Side-chain edits in a minibinder against a bacterial CarD-like protein

The target was a bacterial CarD-like protein, possibly a single domain of it. Its site combined an exposed strand edge with neighboring loops and a helical face.

Target sequence: MFRIDDYIVYGLTGVCKVKGIKEECFLNYPAQSFYILSPISSPEMTIKVSVAHGNETIRMVHSKDEVNQLIQGIPDLELLWIKDDRERNQKFRCMVKQGNCSDLITIVKTIYSYRTLEDFKGTRLNKSDDEVFEIAEKLLNEELGFILDLNPEEIPNYIEQYIA

Starting binder, 68 residues: GKRIVEIVFLEDDLSDDVAILAWKFREAYKKNKKALEEGAKYPFPLSSDNKEGIEALREALKVLEENQ

Here is the predicted structure of the unmutated complex.
């Protein structure tokens, strides 16, 4: 159960502040309780997640210690390269939907590494790879920026300096 | 006064495509929220059996992208 002023992540919503819980009806669904969430990057927007589903899928933002450990582990992080385009697309889309930082880092590092090895015969990144890279990078930088008190655009440079 | 854009996640079993659509909408809305202020229908209730809500969000995204 999440409380007012908790900072949480629900899948692809990015970092949100919990504003409250409210009972409402939508469409033909019976009345149920919803978390009322305010995205930190778009505070004028409201996201509502049913409490029943939210308690199973919402997570607290990572701690600063967890983030620093994740960053220190990046040089040794094992890539997740799947040669079959359809299988890779399925896996990466599932990972971004869950939104865990370790998975987002894996996607970003894997696709970045594969881009720099483009002499690899018979392979090109497709539009799906570019899409999940953009989503993963933006979600990762948003959460890490929030935790480390940096603007999201500062995160790539911070990571490079931290592990250099 | 002014209506706040709302996205409502009614069920957790939404497809990956719908989840990504909601993300794209948020990113586009951050860039051009005024394109929706006068004509948009809020909220956007999302569930696997609410195809009208999903399509309304898709249309709202198209409007935002065309007016960037």
């Amino acid at each position: 159960m999440f409380r007012i002023d908790d900072y949480i992540v629900y899948g692809l919503t990015g970092v949100c502040k919990v504003k409250g819980i409210k009972e409402e009806c939508f469409l033909n669904y019976p009345a149920q309780s919803f978390y009322i969430l305010s995205p930190i990057s778009s505070p004028e927007m409201t996201i509502k997640v049913s409490v029943a589903h939210g308690n199973e899928t919402i997570r607290m933002v990572h701690s600063k210690d967890e983030v620093n450990q994740l960053i220190q582990g990046i040089p040794d992080l094992e890539l997740l390269w799947i040669k079959d385009d359809r299988e890779r697309n399925q896996k990466f889309r599932c990972m971004v939907k869950q939104g865990n930082c370790s998975d987002l880092i894996t996607i970003v590092k894997t696709i970045y590494s594969y881009r720099t090895l483009e002499d690899f015969k018979g392979t090109r990144l497709n539009k799906s790879d570019d899409e999940v890279f953009e989503i993963a990078e933006k979600l990762l930088n948003e959460e890490l920026g929030f935790i480390l008190d940096l603007n999201p655009e500062e995160i790539p440079n911070y990571i490079e300096q931290y592990i250099a | 006064g002014k209506r706040i854009v709302e996205i409502v996640f009614l069920e957790d079993d939404l497809s990956d495509d719908v989840a990504i659509l909601a993300w794209k909408f948020r990113e586009a809305y951050k860039k051009n929220k005024k394109a929706l202020e006068e004509g948009a229908k809020y909220p956007f209730p999302l569930s696997s059996d609410n195809k009208e809500g999903i399509e309304a969000l898709r249309e709202a995204l198209k409007v935002l992208e065309e007016n960037q």

At the start, binder Val5, Ile7 and Phe9 paired through backbone hydrogen bonds with target Thr46, Lys48 and Ser50. The binder's first helix lay across target Leu12, Met45 and Ile135, while its loops met target Phe26, Leu27 and Tyr29. All structures and outcomes here were computed predictions, not laboratory measurements. Every edit refers to the binder.

1. Here p.Arg26Asn/p.Asp49Phe sharply lowered predicted binding. Binder Arg26 had hydrogen-bonded to target Ser41 and the backbone of Leu12 and Thr13, and binder Asp49 to target Tyr29. Asparagine probably lacked the reach, and a phenylalanine side chain cannot replace such a bond, but the variant could not be placed reliably enough to check.

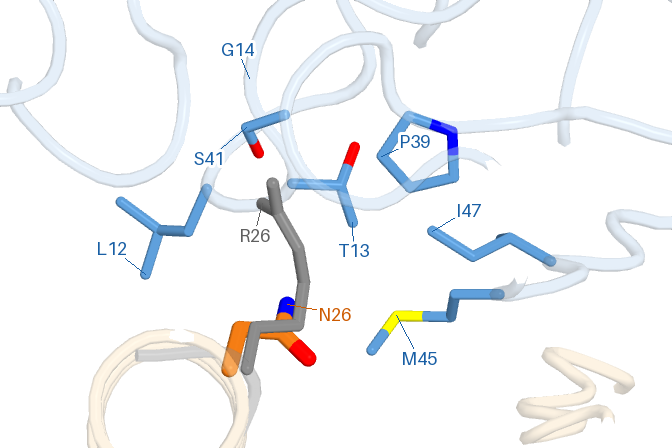
The p.Arg26Asn edit, old side chain gray and new orange, with target residues including Leu12, Thr13 and Ser41 in blue. The close-ups each come from a single predicted structure, whose polar contacts are dashed; the description keeps to bonds found in a majority of the models.

2. When p.Leu10Glu/p.Ile20Glu was introduced into the running best, modelled binding declined steeply. Binder loop residue Leu10 had nestled among target Phe26, Tyr29 and Phe34, and binder helix residue Ile20 against target Leu12, Arg93 and Ile135. No dependable complex emerged, plausibly because burying carboxylates in these largely nonpolar patches was costly.

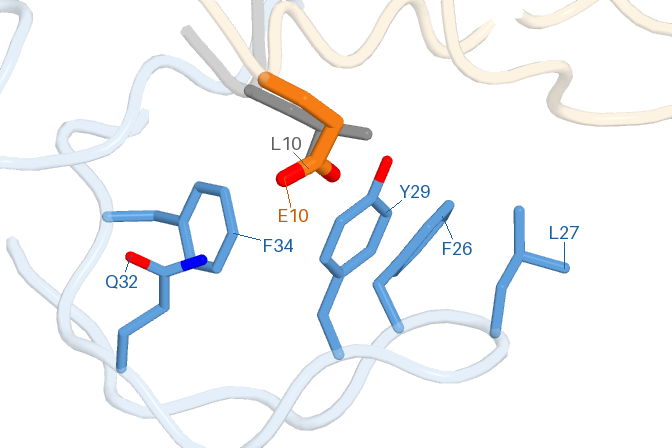
The p.Leu10Glu edit beside target Phe26, Tyr29 and Phe34.

3. Carrying p.Arg26Tyr/p.Asp49Pro, the binder formed a far weaker predicted interaction than the running best. The new tyrosine kept the bond to the target Thr13 backbone but lost those to Leu12 and Ser41, and proline gave up target Tyr29. Binder Phe25 also left target Met45. Either the bulky ring or a stiffened loop could have been responsible.

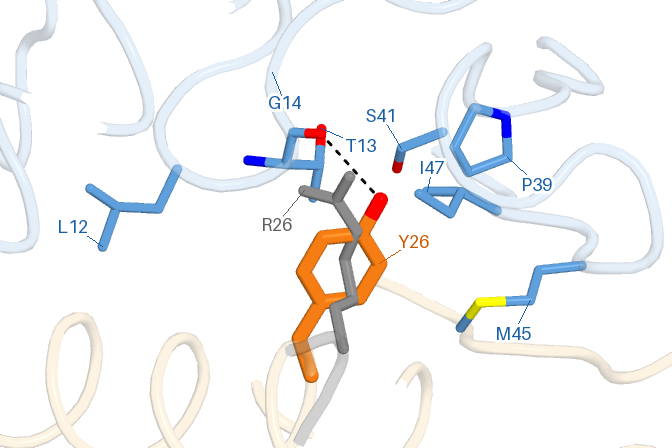
The p.Arg26Tyr edit near target Thr13, Pro39 and Met45.

4. According to the prediction, p.Arg26Met/p.Tyr29Asn made the binder better at holding the target, and both helix edits were carried forward. Methionine traded arginine's hydrogen bonds for broader packing against target Thr13, Pro39, Met45 and Ile47, and binder Ile7 also reached target Ile47. Asparagine kept target Met45 but lost Glu44. A flexible nonpolar chain seemed to suit this patch, although neither edit was tested alone.

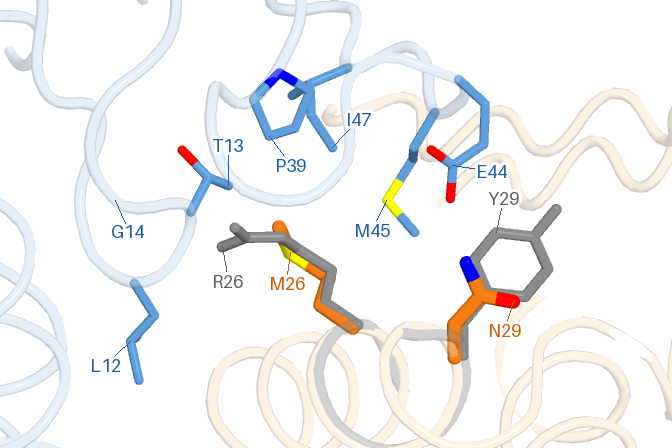
The p.Arg26Met/p.Tyr29Asn edits with target Pro39, Glu44, Met45 and Ile47.

5. p.Leu10Lys/p.Glu11His/p.Glu27Asp: computed binding deteriorated versus the running best. Lysine found hydrogen bonds to target Gln32 and, through its backbone, Ser50, but abandoned the target's Phe26 and Phe34 rings. Histidine lost the bond to target Tyr29. Aspartate kept the salt bridge to target Lys138 while sitting near the like-charged Glu134. The new polar contacts apparently could not offset these costs.

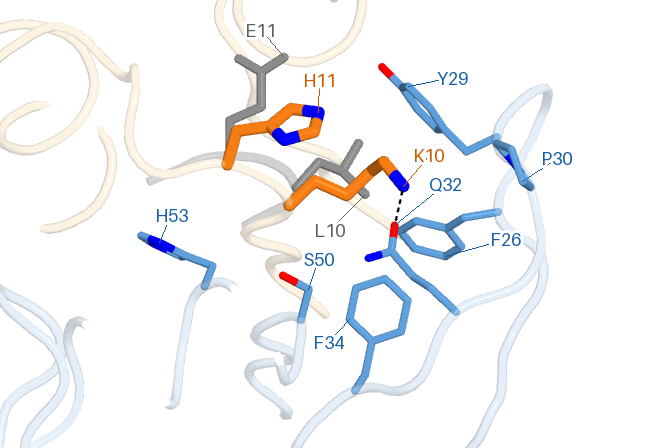
The p.Leu10Lys/p.Glu11His edits with target Tyr29, Gln32, Phe34 and His53.

6. Here p.Ser47Thr lowered predicted binding. Binder loop residue Ser47 had hydrogen-bonded to target Tyr29, whereas threonine only leaned against it, and binder Ile7 lost touch with target Ile47. The extra methyl group may have turned the hydroxyl away from its partner.

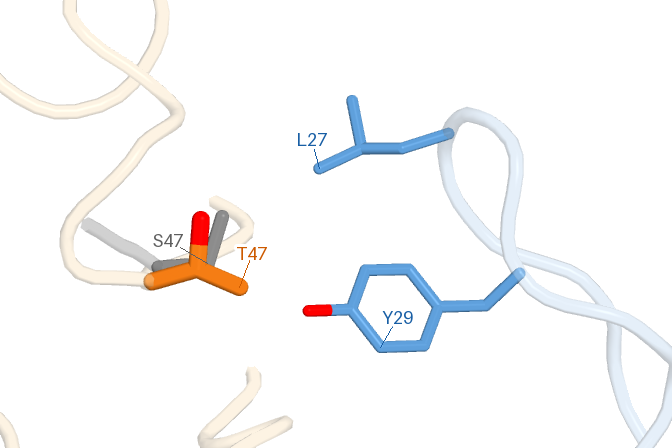
The p.Ser47Thr edit beside target Leu27 and Tyr29.

7. When p.Lys24Glu was introduced into the running best, expected binding held about steady, and the edit was not kept. Reversing this helix charge removed a salt bridge to target Glu131. That pair probably contributed little, as is common where water competes for charged groups.

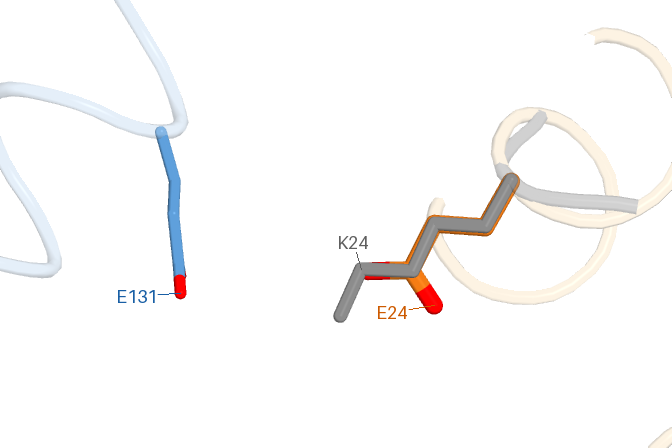
The p.Lys24Glu edit with target Glu131.

8. Carrying p.Phe9Tyr/p.Trp23Tyr/p.Lys34Glu, the binder formed a modelled interaction that roughly matched the running best, which stayed in place. Binder Tyr9 retained strand pairing and contact with target Tyr10, Ile47 and Val49, though not Thr13. Binder Tyr23 still covered target Leu12 and Ile135, exchanging Glu134 and Lys138 for Leu139. Binder position 34 had no lasting contact either way. Both aromatic sites appeared to accept another ring.

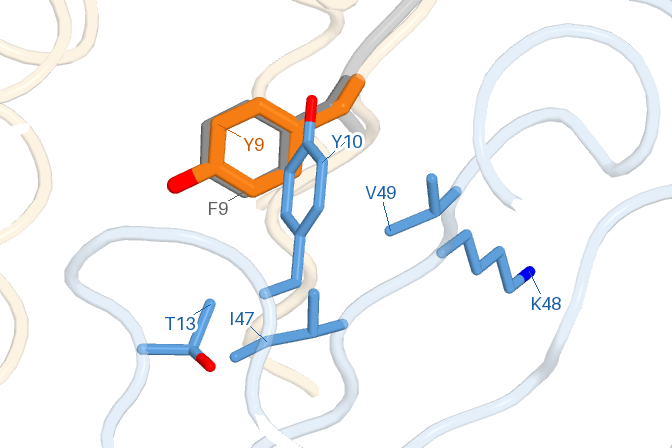
The p.Phe9Tyr edit among target Tyr10, Thr13, Ile47 and Val49.

9. According to the prediction, p.Ile7Ser/p.Asn50Trp made the binder much worse at holding the target. Binder Ile7 had paired with target Thr46 and Lys48 while resting on Ile47, and binder Asn50 had touched target Leu27. Serine may have loosened the strand, or tryptophan crowded the loop, but there was no trustworthy bound structure to settle it.

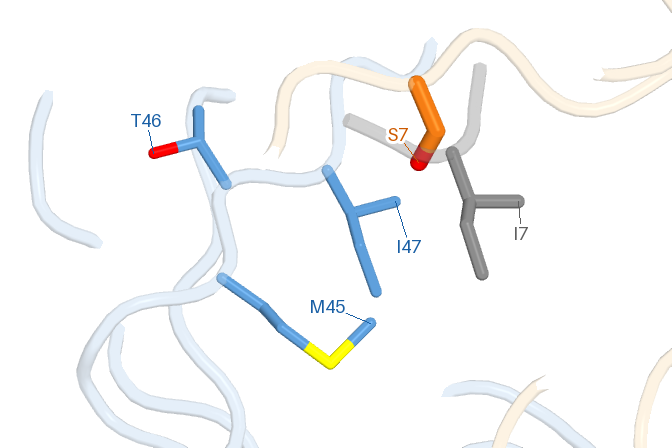
The p.Ile7Ser edit alongside target Met45, Thr46 and Ile47.

10. p.Leu14Phe/p.Met26Phe/p.Asn29Gln: predicted binding deteriorated greatly versus the running best. Binder position 14 kept its backbone bond to target Lys97, and glutamine stayed on target Met45. Binder Phe26 missed target Pro39, while binder Ile7 and Phe25 lost their packing on target Ile47 and Met45, respectively. A rigid ring may have disturbed its neighbors, though these changes only partly explained so large a drop.

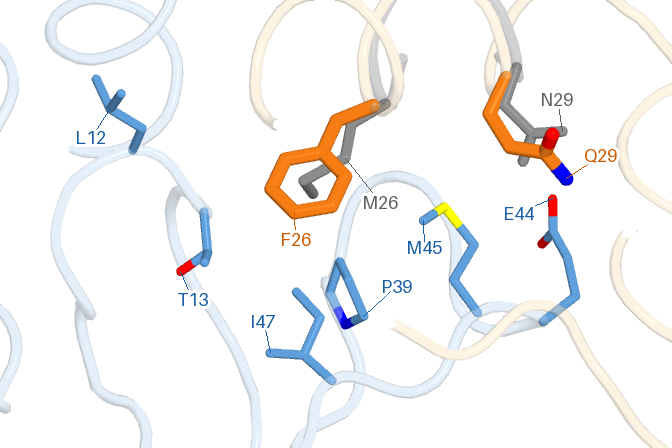
The p.Met26Phe/p.Asn29Gln edits near target Thr13, Pro39, Met45 and Ile47.

11. Here p.Asp16Ser kept computed binding about level and was not carried forward. Serine, early in the binder helix, still lay against target Arg93 but gave up the salt bridge to Lys97. This charge pair also looked dispensable on its own.

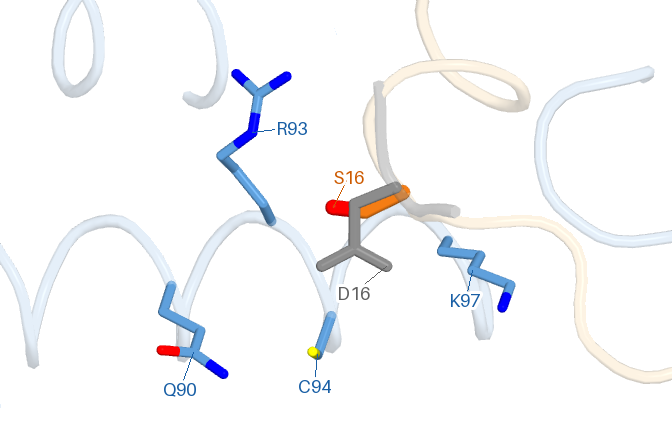
The p.Asp16Ser edit with target Arg93 and Lys97.

12. When p.Val5His/p.Glu6Gln/p.Met26Val entered the running best, modelled binding fell sharply. Histidine preserved strand pairing but came off target Met45, and glutamine replaced the salt bridge to target Lys48 with a hydrogen bond. Binder Val26 reached only target Met45, losing Thr13, Pro39 and Ile47. Thinner nonpolar packing was a likely cause, although the three effects could not be separated.

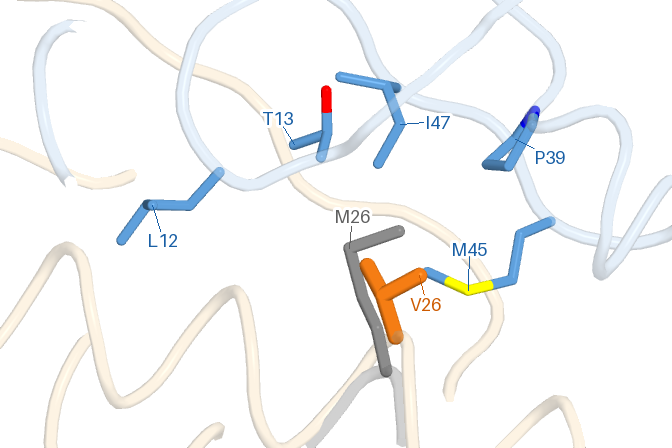
The p.Met26Val edit with target Thr13, Pro39, Met45 and Ile47.

13. Carrying p.Pro43Ile, the binder formed a stronger predicted interaction and became the running best. The isoleucine, in the second strand, merely grazed target Phe26, where proline had made no stable contact. Elsewhere, binder Glu6, Ile7 and Leu10 gained packing on target Thr46, Met45 and Leu27, respectively, while binder Asn29 slipped from target Met45. The benefit may have been indirect, since isoleucine suits a strand better than proline.

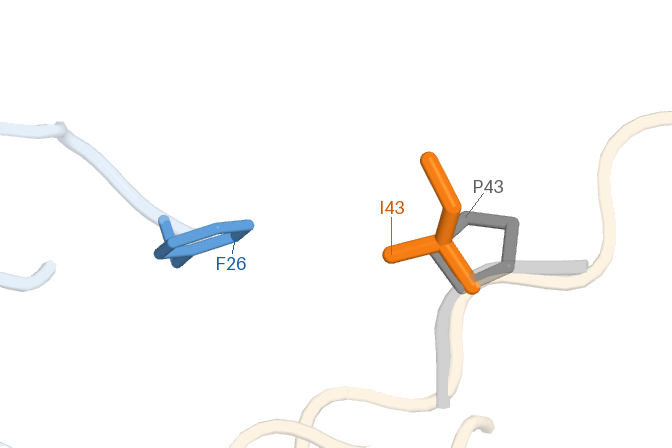
The p.Pro43Ile edit beside target Phe26.

14. According to the prediction, p.Glu11Asp/p.Ala19Leu/p.Lys41Glu left the binder about as good at holding the target, and the edits were dropped. Aspartate preserved the hydrogen bond to target Tyr29, leucine touched target Leu12 as well as Lys97, and binder position 41 stayed clear of the interface. Binder Leu14 lost its backbone bond to target Lys97, perhaps cancelling the added packing.

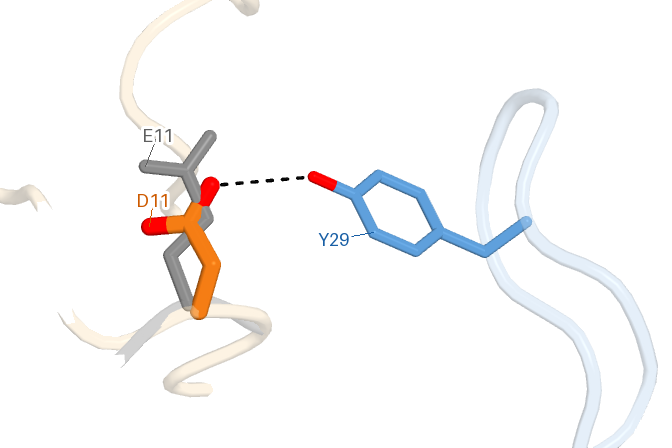
The p.Glu11Asp edit with target Tyr29.

15. p.Val5Ile/p.Leu14Ile/p.Trp23Tyr: expected binding held roughly steady, leaving the running best unchanged. Binder Ile5 kept target Met45 and Thr46, and binder Ile14 kept the backbone bond to target Lys97. Tyrosine again covered target Leu12, Ile135 and Leu139, suggesting that a smaller ring was sufficient there.

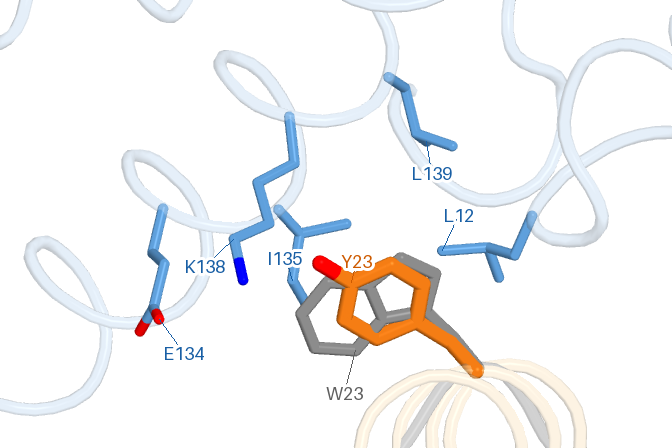
The p.Trp23Tyr edit among target Leu12, Ile135 and Leu139.

16. Here p.Asp12Gly/p.Asn29Tyr/p.Lys41Thr raised predicted binding, and all three edits were kept. Glycine gave up most contact with target His53 but removed a negative charge near target Glu56. Where asparagine had only brushed the surface, the restored binder Tyr29 lay against target Ser42, Glu44 and Met45 and hydrogen-bonded to Glu44. Threonine had no persistent target contact. Reduced repulsion and wider packing could both have helped.

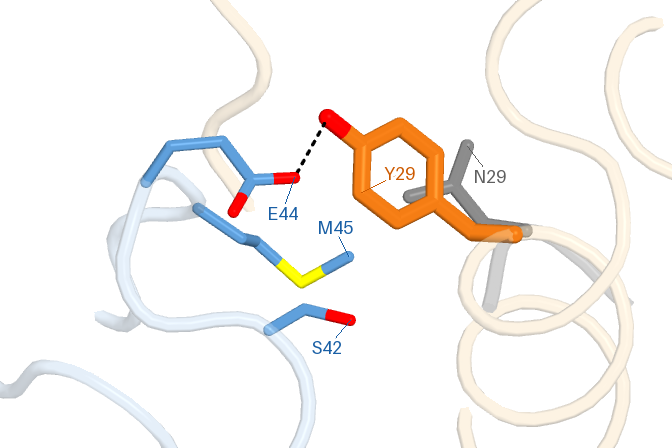
The p.Asn29Tyr edit with target Ser42, Glu44 and Met45.

Variant 16 was the best overall, with a confidently modelled interface and far better predicted binding than the start. Its net changes were p.Asp12Gly/p.Arg26Met/p.Lys41Thr/p.Pro43Ile.

Final binder: GKRIVEIVFLEGDLSDDVAILAWKFMEAYKKNKKALEEGATYIFPLSSDNKEGIEALREALKVLEENQ

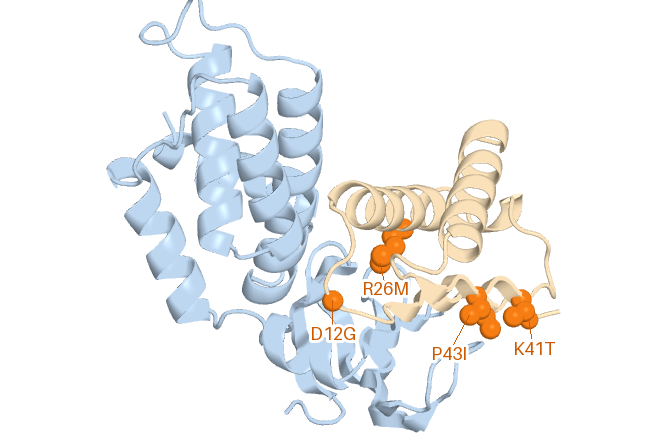
The whole final complex, target pale blue and binder pale orange, with side chains that differ from the start as orange spheres.

The predictions favored a binder strand paired with target Thr46, Lys48 and Ser50, carrying nonpolar side chains at binder positions 5, 7 and 8 and an aromatic ring at 9, followed by leucine at 10 against the target's aromatic cluster. On the binder helix, they favored isoleucine at 20, tryptophan or tyrosine at 23, methionine at 26 and, in the final context, tyrosine at 29. Those preferences came from combined edits, whereas single edits supported isoleucine over proline at binder position 43 and serine over threonine at 47.

The salt bridges from binder positions 16 and 24 were individually expendable. The predictions disfavored variants with a charge at binder position 10 or 20, a polar residue at 5 or 7, or a short or aromatic side chain at 26, and they suggested keeping acidic groups away from target Glu56 and Glu134.